# Mutating an antibody Fv against a sigma-70 region 2 protein

The target was an RNA polymerase sigma-70 region 2 domain-containing protein from Bacillaceae.

Target sequence: MHIDKLLIERIQKRDTRALEELYDRYSSYLYNLIKRKTNDVKQIISLLKQLFQEIWQNPHHFLQEKYVSIALSNYCMKHL

Starting Fv, with heavy (H:) and light (L:) chains each numbered sequentially: VH: EVQLVESGGGLVKPGGSLKLSCTASGFDFDIYSISWVRQTPEKRLEWVAFILEILGITYYPDTVKGRFTISRDNAENTLYLQMSSLKSEDTAIYYCARTRRGAFDYWGLGTTLTVSS VL: DIQMTQSPSSLSASLGGRVTITCKASQDESEYLAWYQHKPGKGPRLLIHYATRVQPGIPSRFSGSGSGRDYSFSISNLEPEDVATYYCLQSYRYASFGAGTKLELK

All structures and binding outcomes below were predicted from modeled complexes, not measured.

## Trial 1: H:I31W + H:I54F

For this binder, H:I31W + H:I54F greatly hindered predicted binding. In the parent sequence, the best design so far, H:Ile31 in CDR-H1 lay against target Tyr31 and made a backbone hydrogen bond to Tyr23 (unprefixed residues are the target's). H:Ile54 in CDR-H2 nestled among Tyr23, Ile45, Leu48 and Lys49. The variant could not be placed reliably, perhaps because the two rings crowded this surface.

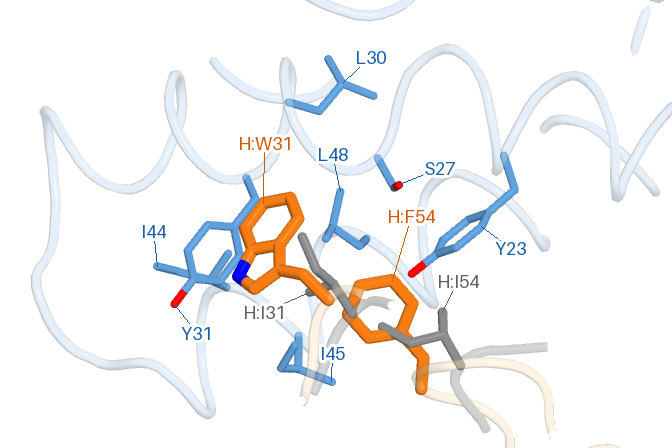
H:I31W + H:I54F laid onto the parent's pose near Tyr23, Tyr31 and Ile45, with old side chains gray, new ones orange and target residues blue. Dashes in these pictures mark polar contacts in a single prediction; the description keeps to bonds found in a majority of the models.

## Trial 2: L:Y92L + L:R93K

The binder bearing L:Y92L + L:R93K was predicted to underperform the parent sequence. In CDR-L3, position 92 only grazed the target with either side chain. L:Arg93, though near the like-charged Arg17, had formed a hydrogen bond with Thr16 and a salt bridge with Glu20. Lysine kept neither, possibly for lack of arginine's broad guanidinium group. H:Gly102 also lost its backbone bond to Asp24, while L:Ser91 gained one to Arg17.

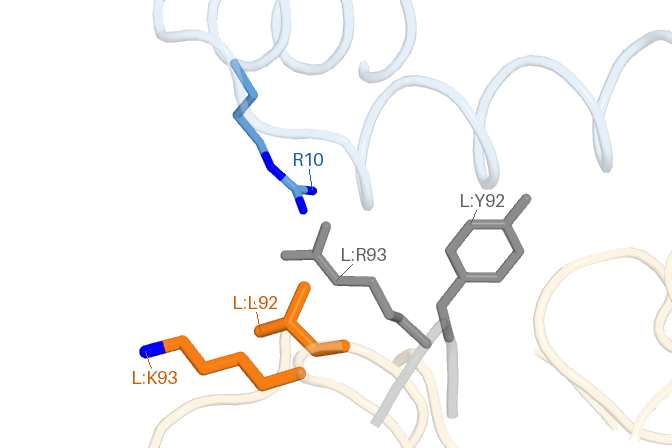
L:Y92L + L:R93K near Arg10, with the parent laid onto the new pose.

## Trial 3: H:I31R + H:I54V

The H:I31R + H:I54V variant's predicted grip was far looser than before. No dependable pose emerged, so contacts could not explain why. Placing a charge where isoleucine had rested on Tyr31 may have been costly.

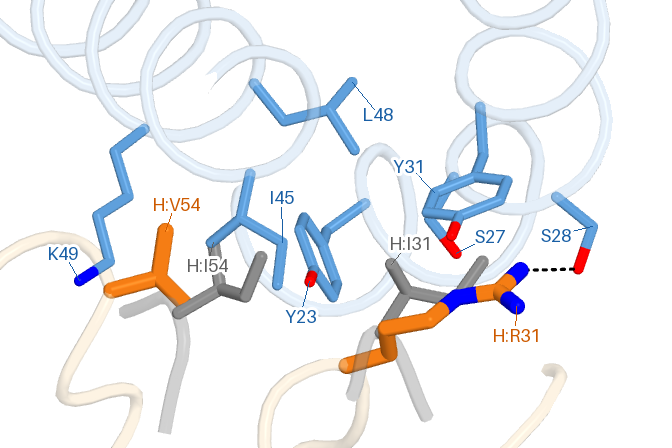
H:I31R + H:I54V beside Tyr23, Tyr31 and Leu48.

## Trial 4: H:I54V + L:Y92K

Here H:I54V + L:Y92K kept predicted binding steady, and the parent sequence was retained. The shorter H:Val54 held Tyr23 and Lys49 but released Ile45 and Leu48. L:Lys92 merely brushed Arg17, and H:Arg100 gained a hydrogen bond to Ser28. This tolerance of valine suggested that H:I31R had been the main problem in trial 3.

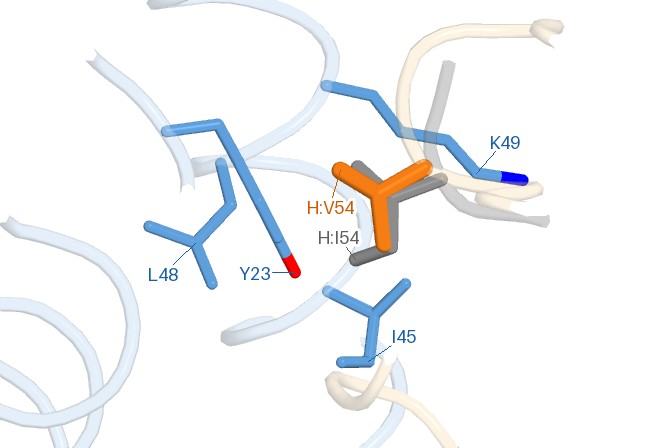
H:I54V among Tyr23, Ile45, Leu48 and Lys49.

## Trial 5: H:D30Y + H:L52I

For this binder, H:D30Y + H:L52I hindered modeled binding. H:Tyr30 kept aspartate's contact with Ile45, reached Val41 and hydrogen-bonded to Tyr31, while H:Ile52 met Tyr23 as leucine had. Further hydrogen bonds appeared elsewhere, so the contacts did not account for the decline.

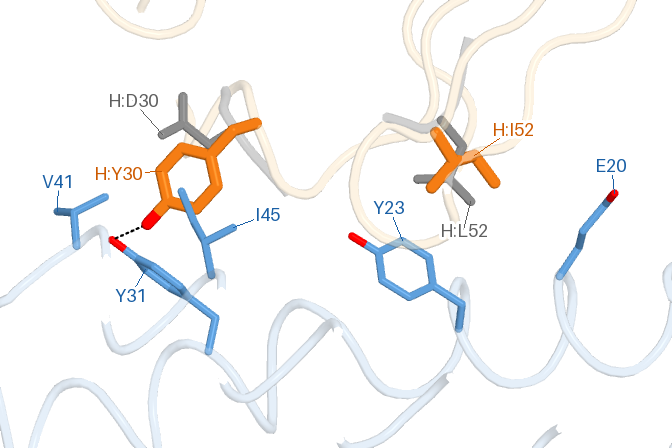
H:D30Y + H:L52I with Tyr23, Tyr31, Val41 and Ile45.

## Trial 6: H:I54E + L:R93T

The binder bearing H:I54E + L:R93T fell far short of the parent sequence in the predictions, and its placement was uncertain. Glutamate would bring a charge against nonpolar Ile45 and Leu48, and threonine could not reproduce arginine's salt bridge with Glu20. Either might have been responsible.

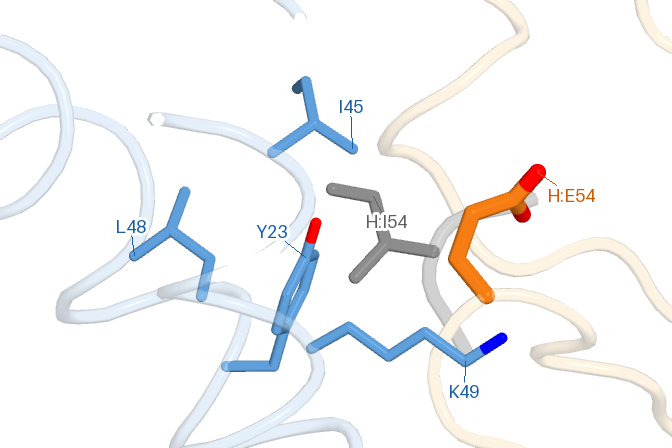
H:I54E near Tyr23, Ile45, Leu48 and Lys49.

## Trial 7: H:L55I + H:R100Y

The H:L55I + H:R100Y variant's computed grip was much looser than before. H:Leu55 in CDR-H2 had leaned on Phe52, whereas H:Arg100 in CDR-H3 had scarcely reached Asp24. Altered branching, or lost positive charge near an acidic residue, could have mattered, but there was no trustworthy pose to check.

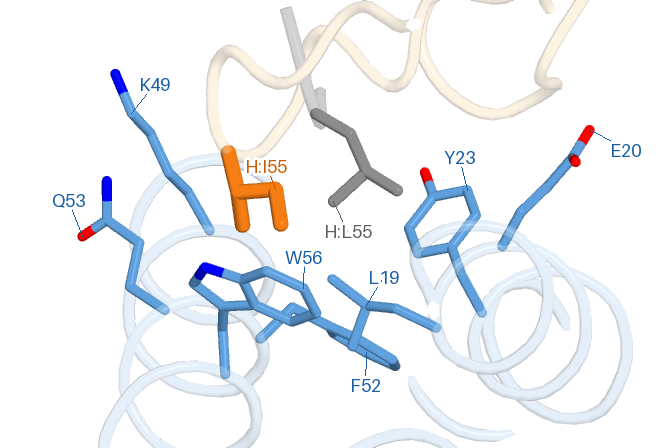
H:L55I beside Leu19, Tyr23 and Phe52.

## Trial 8: H:I31G + H:G102V

Here H:I31G + H:G102V sharply lowered predicted binding and left the pose unresolved. Glycine removed the side chain that had met Tyr31, while valine added bulk where the CDR-H3 backbone had bonded to Asp24. Lost packing and crowding were both plausible causes.

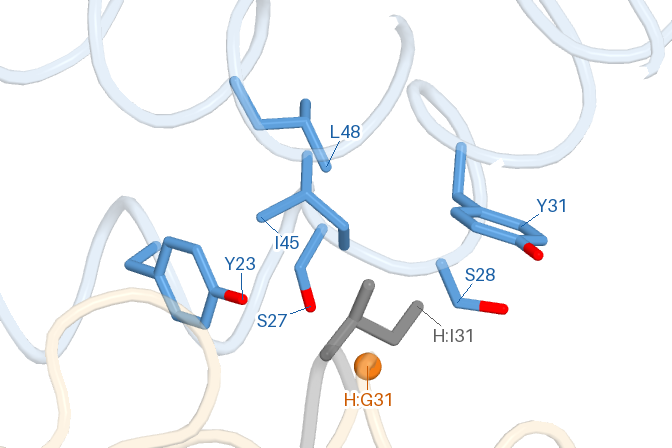
H:I31G laid onto the parent's pose near Tyr23 and Tyr31.

## Trial 9: H:I57L + H:R101F

For this binder, H:I57L + H:R101F greatly helped predicted binding, and the variant became the parent sequence. H:Ile57 had only skimmed Glu20, but leucine settled against both Thr16 and Glu20. H:Phe101 preserved arginine's backbone bond to Asp24 and added packing against Glu21, Asp24 and Arg25. H:Ile31 also gained Ser27 and Ser28, and H:Arg100 bonded to the Asp24 backbone as H:Gly102 lost its bond to that residue.

Even charged residues have carbon stretches that a nonpolar side chain can cover, which may explain why this pair suited such a polar surface.

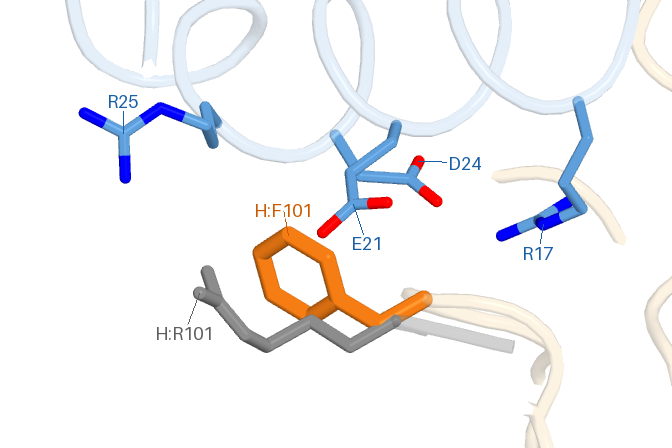
H:R101F with Glu21, Asp24 and Arg25, the earlier binder laid onto the new pose.

## Trial 10: H:E53F + H:G102A

The binder bearing H:E53F + H:G102A was predicted to underperform the new parent sequence by a wide margin. H:Glu53 had hardly reached Lys49, whereas phenylalanine engaged Tyr23 and Phe52; position 102 remained peripheral. The binder shifted, however, and H:Ile31 traded Ser27, Ser28 and Tyr31 for Ile45. The new contacts apparently cost a better overall fit.

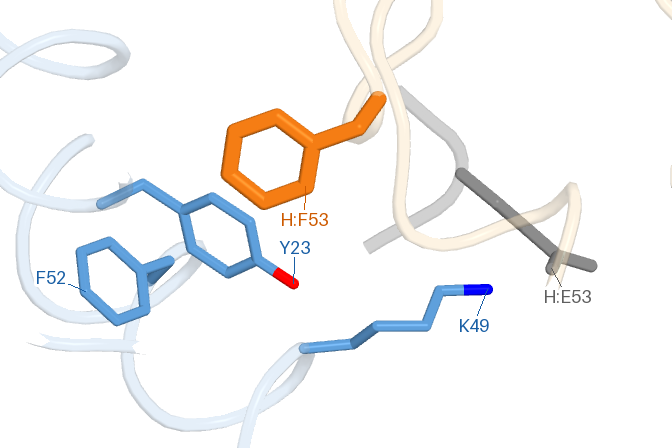
H:E53F near Tyr23, Lys49 and Phe52.

## Trial 11: H:L52N + H:I54V

The H:L52N + H:I54V variant's predicted grip was tighter than before, and both mutations were carried forward. H:Asn52 touched Tyr23 more lightly than leucine had, and H:Val54 gave up Ile45 while keeping Tyr23, Leu48 and Lys49. Between them, H:Glu53 gained a salt bridge with Lys49. Smaller neighbors may have let CDR-H2 settle into that pairing.

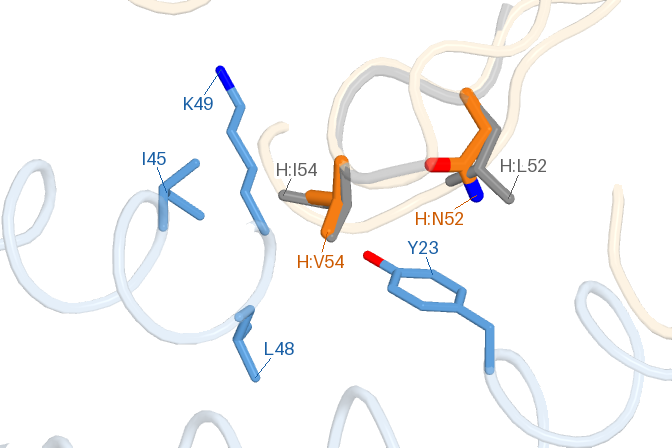
H:L52N + H:I54V with Tyr23, Ile45, Leu48 and Lys49.

## Trial 12: H:D28I + H:S33A

Here H:D28I + H:S33A raised computed binding, and both CDR-H1 mutations joined the parent sequence. H:Ile28 lay against Tyr31 as aspartate had, plausibly offering the ring a better nonpolar partner. Position 33 made no lasting target contact before or after, though it could have acted indirectly. The gain came despite H:Tyr59 losing its hydrogen bond to Glu20.

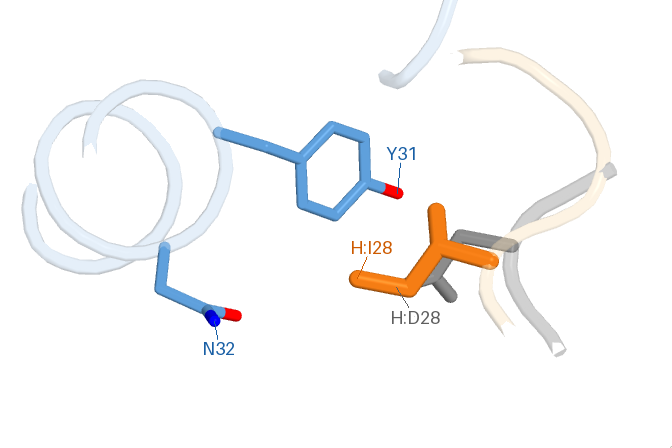
H:D28I beside Tyr31 and Asn32.

## Trial 13: H:I31F + H:G102S

For this binder, H:I31F + H:G102S severely hindered predicted binding. H:Phe31 kept the backbone bond to Tyr23 and reached Ile45 and Leu48 but lost Ser28, while H:Ser102 only grazed Arg17 and Asp24. The pose moved, separating H:Val54 from Leu48 and Lys49. The ring may have competed with CDR-H2 for the same patch.

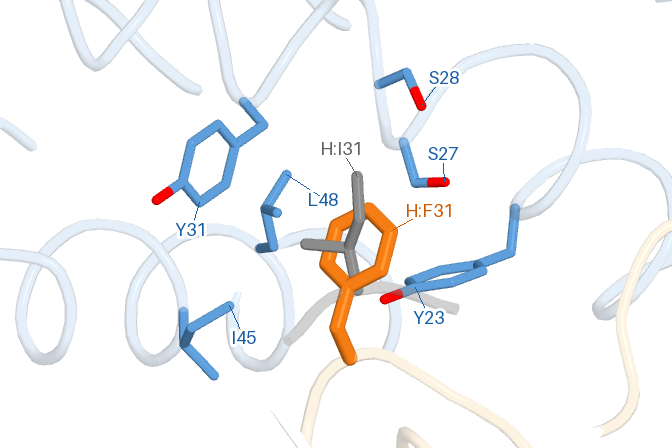
H:I31F among Tyr23, Tyr31, Ile45 and Leu48.

## Trial 14: H:D30V + L:E29I

The binder bearing H:D30V + L:E29I was predicted to perform like the parent sequence, which was kept. Valine met Ile45 just as aspartate had, and position 29 in CDR-L1 had no stable target contact in either form. L:Tyr50 lost a hydrogen bond to Glu21 without evident net cost.

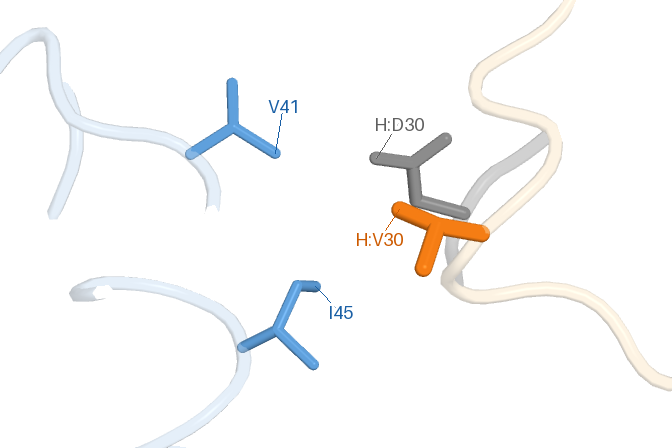
H:D30V near Val41 and Ile45.

## Trial 15: H:I31L + L:Y32I

The H:I31L + L:Y32I variant's modeled grip was far looser than before. L:Tyr32 in CDR-L1 had hydrogen-bonded to Arg10 and Glu21 and rested on Arg17 and Glu21. Isoleucine, lacking both ring and hydroxyl, kept none of this. H:Leu31 exchanged Ser27 and Ser28 for Ile45, and in the shifted pose H:Leu55 left Glu20 and Tyr23. Either mutation could have driven the loss.

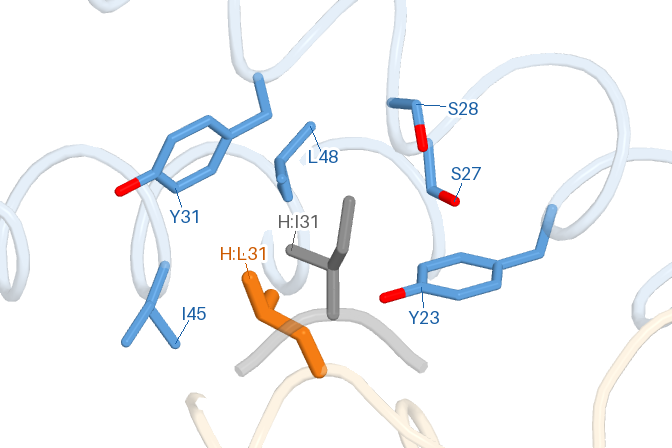
H:I31L with Ser27, Ser28, Tyr31 and Ile45.

## The final design and what the target favors

The best design came from trial 12 and was predicted to bind far better than the start. It carried H:D28I + H:S33A + H:L52N + H:I54V + H:I57L + H:R101F, with the light chain unchanged.

Final sequence: VH: EVQLVESGGGLVKPGGSLKLSCTASGFIFDIYAISWVRQTPEKRLEWVAFINEVLGLTYYPDTVKGRFTISRDNAENTLYLQMSSLKSEDTAIYYCARTRFGAFDYWGLGTTLTVSS VL: DIQMTQSPSSLSASLGGRVTITCKASQDESEYLAWYQHKPGKGPRLLIHYATRVQPGIPSRFSGSGSGRDYSFSISNLEPEDVATYYCLQSYRYASFGAGTKLELK

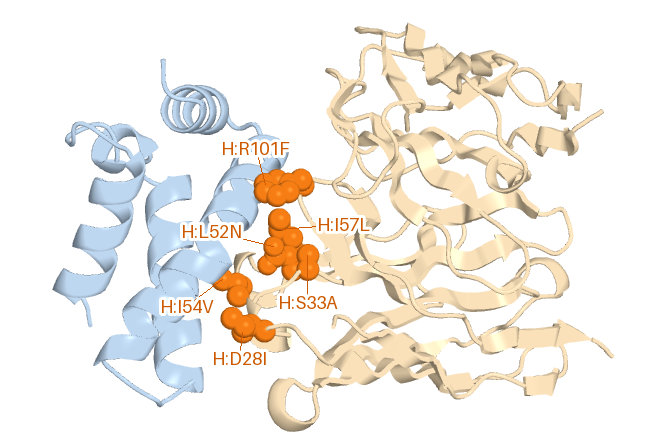
The final complex, with the target pale blue, the binder pale orange and the mutated side chains as orange spheres.

The predictions favored moderately sized aliphatic side chains on the target's hydrophobic surface: H:Ile28 and H:Ile31 on Tyr31, H:Val54 on Tyr23 and Leu48, and H:Leu55 on Leu19, Tyr23 and Phe52. Beside them, polar H:Asn52 fitted, and acidic H:Glu53 could pair with Lys49.

Along the charged stretch from Thr16 to Arg25, they favored nonpolar cover from H:Leu57 and H:Phe101, together with hydrogen bonds from CDR-H3 to Asp24 and from L:Tyr32 and L:Tyr50 to Glu21.

They disfavored every variant that replaced H:Ile31 or enlarged H:Gly102, as well as those with phenylalanine at H:53 or H:54, glutamate at H:54, or replacements of H:Leu55, H:Arg100, L:Tyr32 or L:Arg93. Because mutations came in pairs, these individual preferences remained inferences. Overall, added packing fared best in the models when it preserved the existing pose.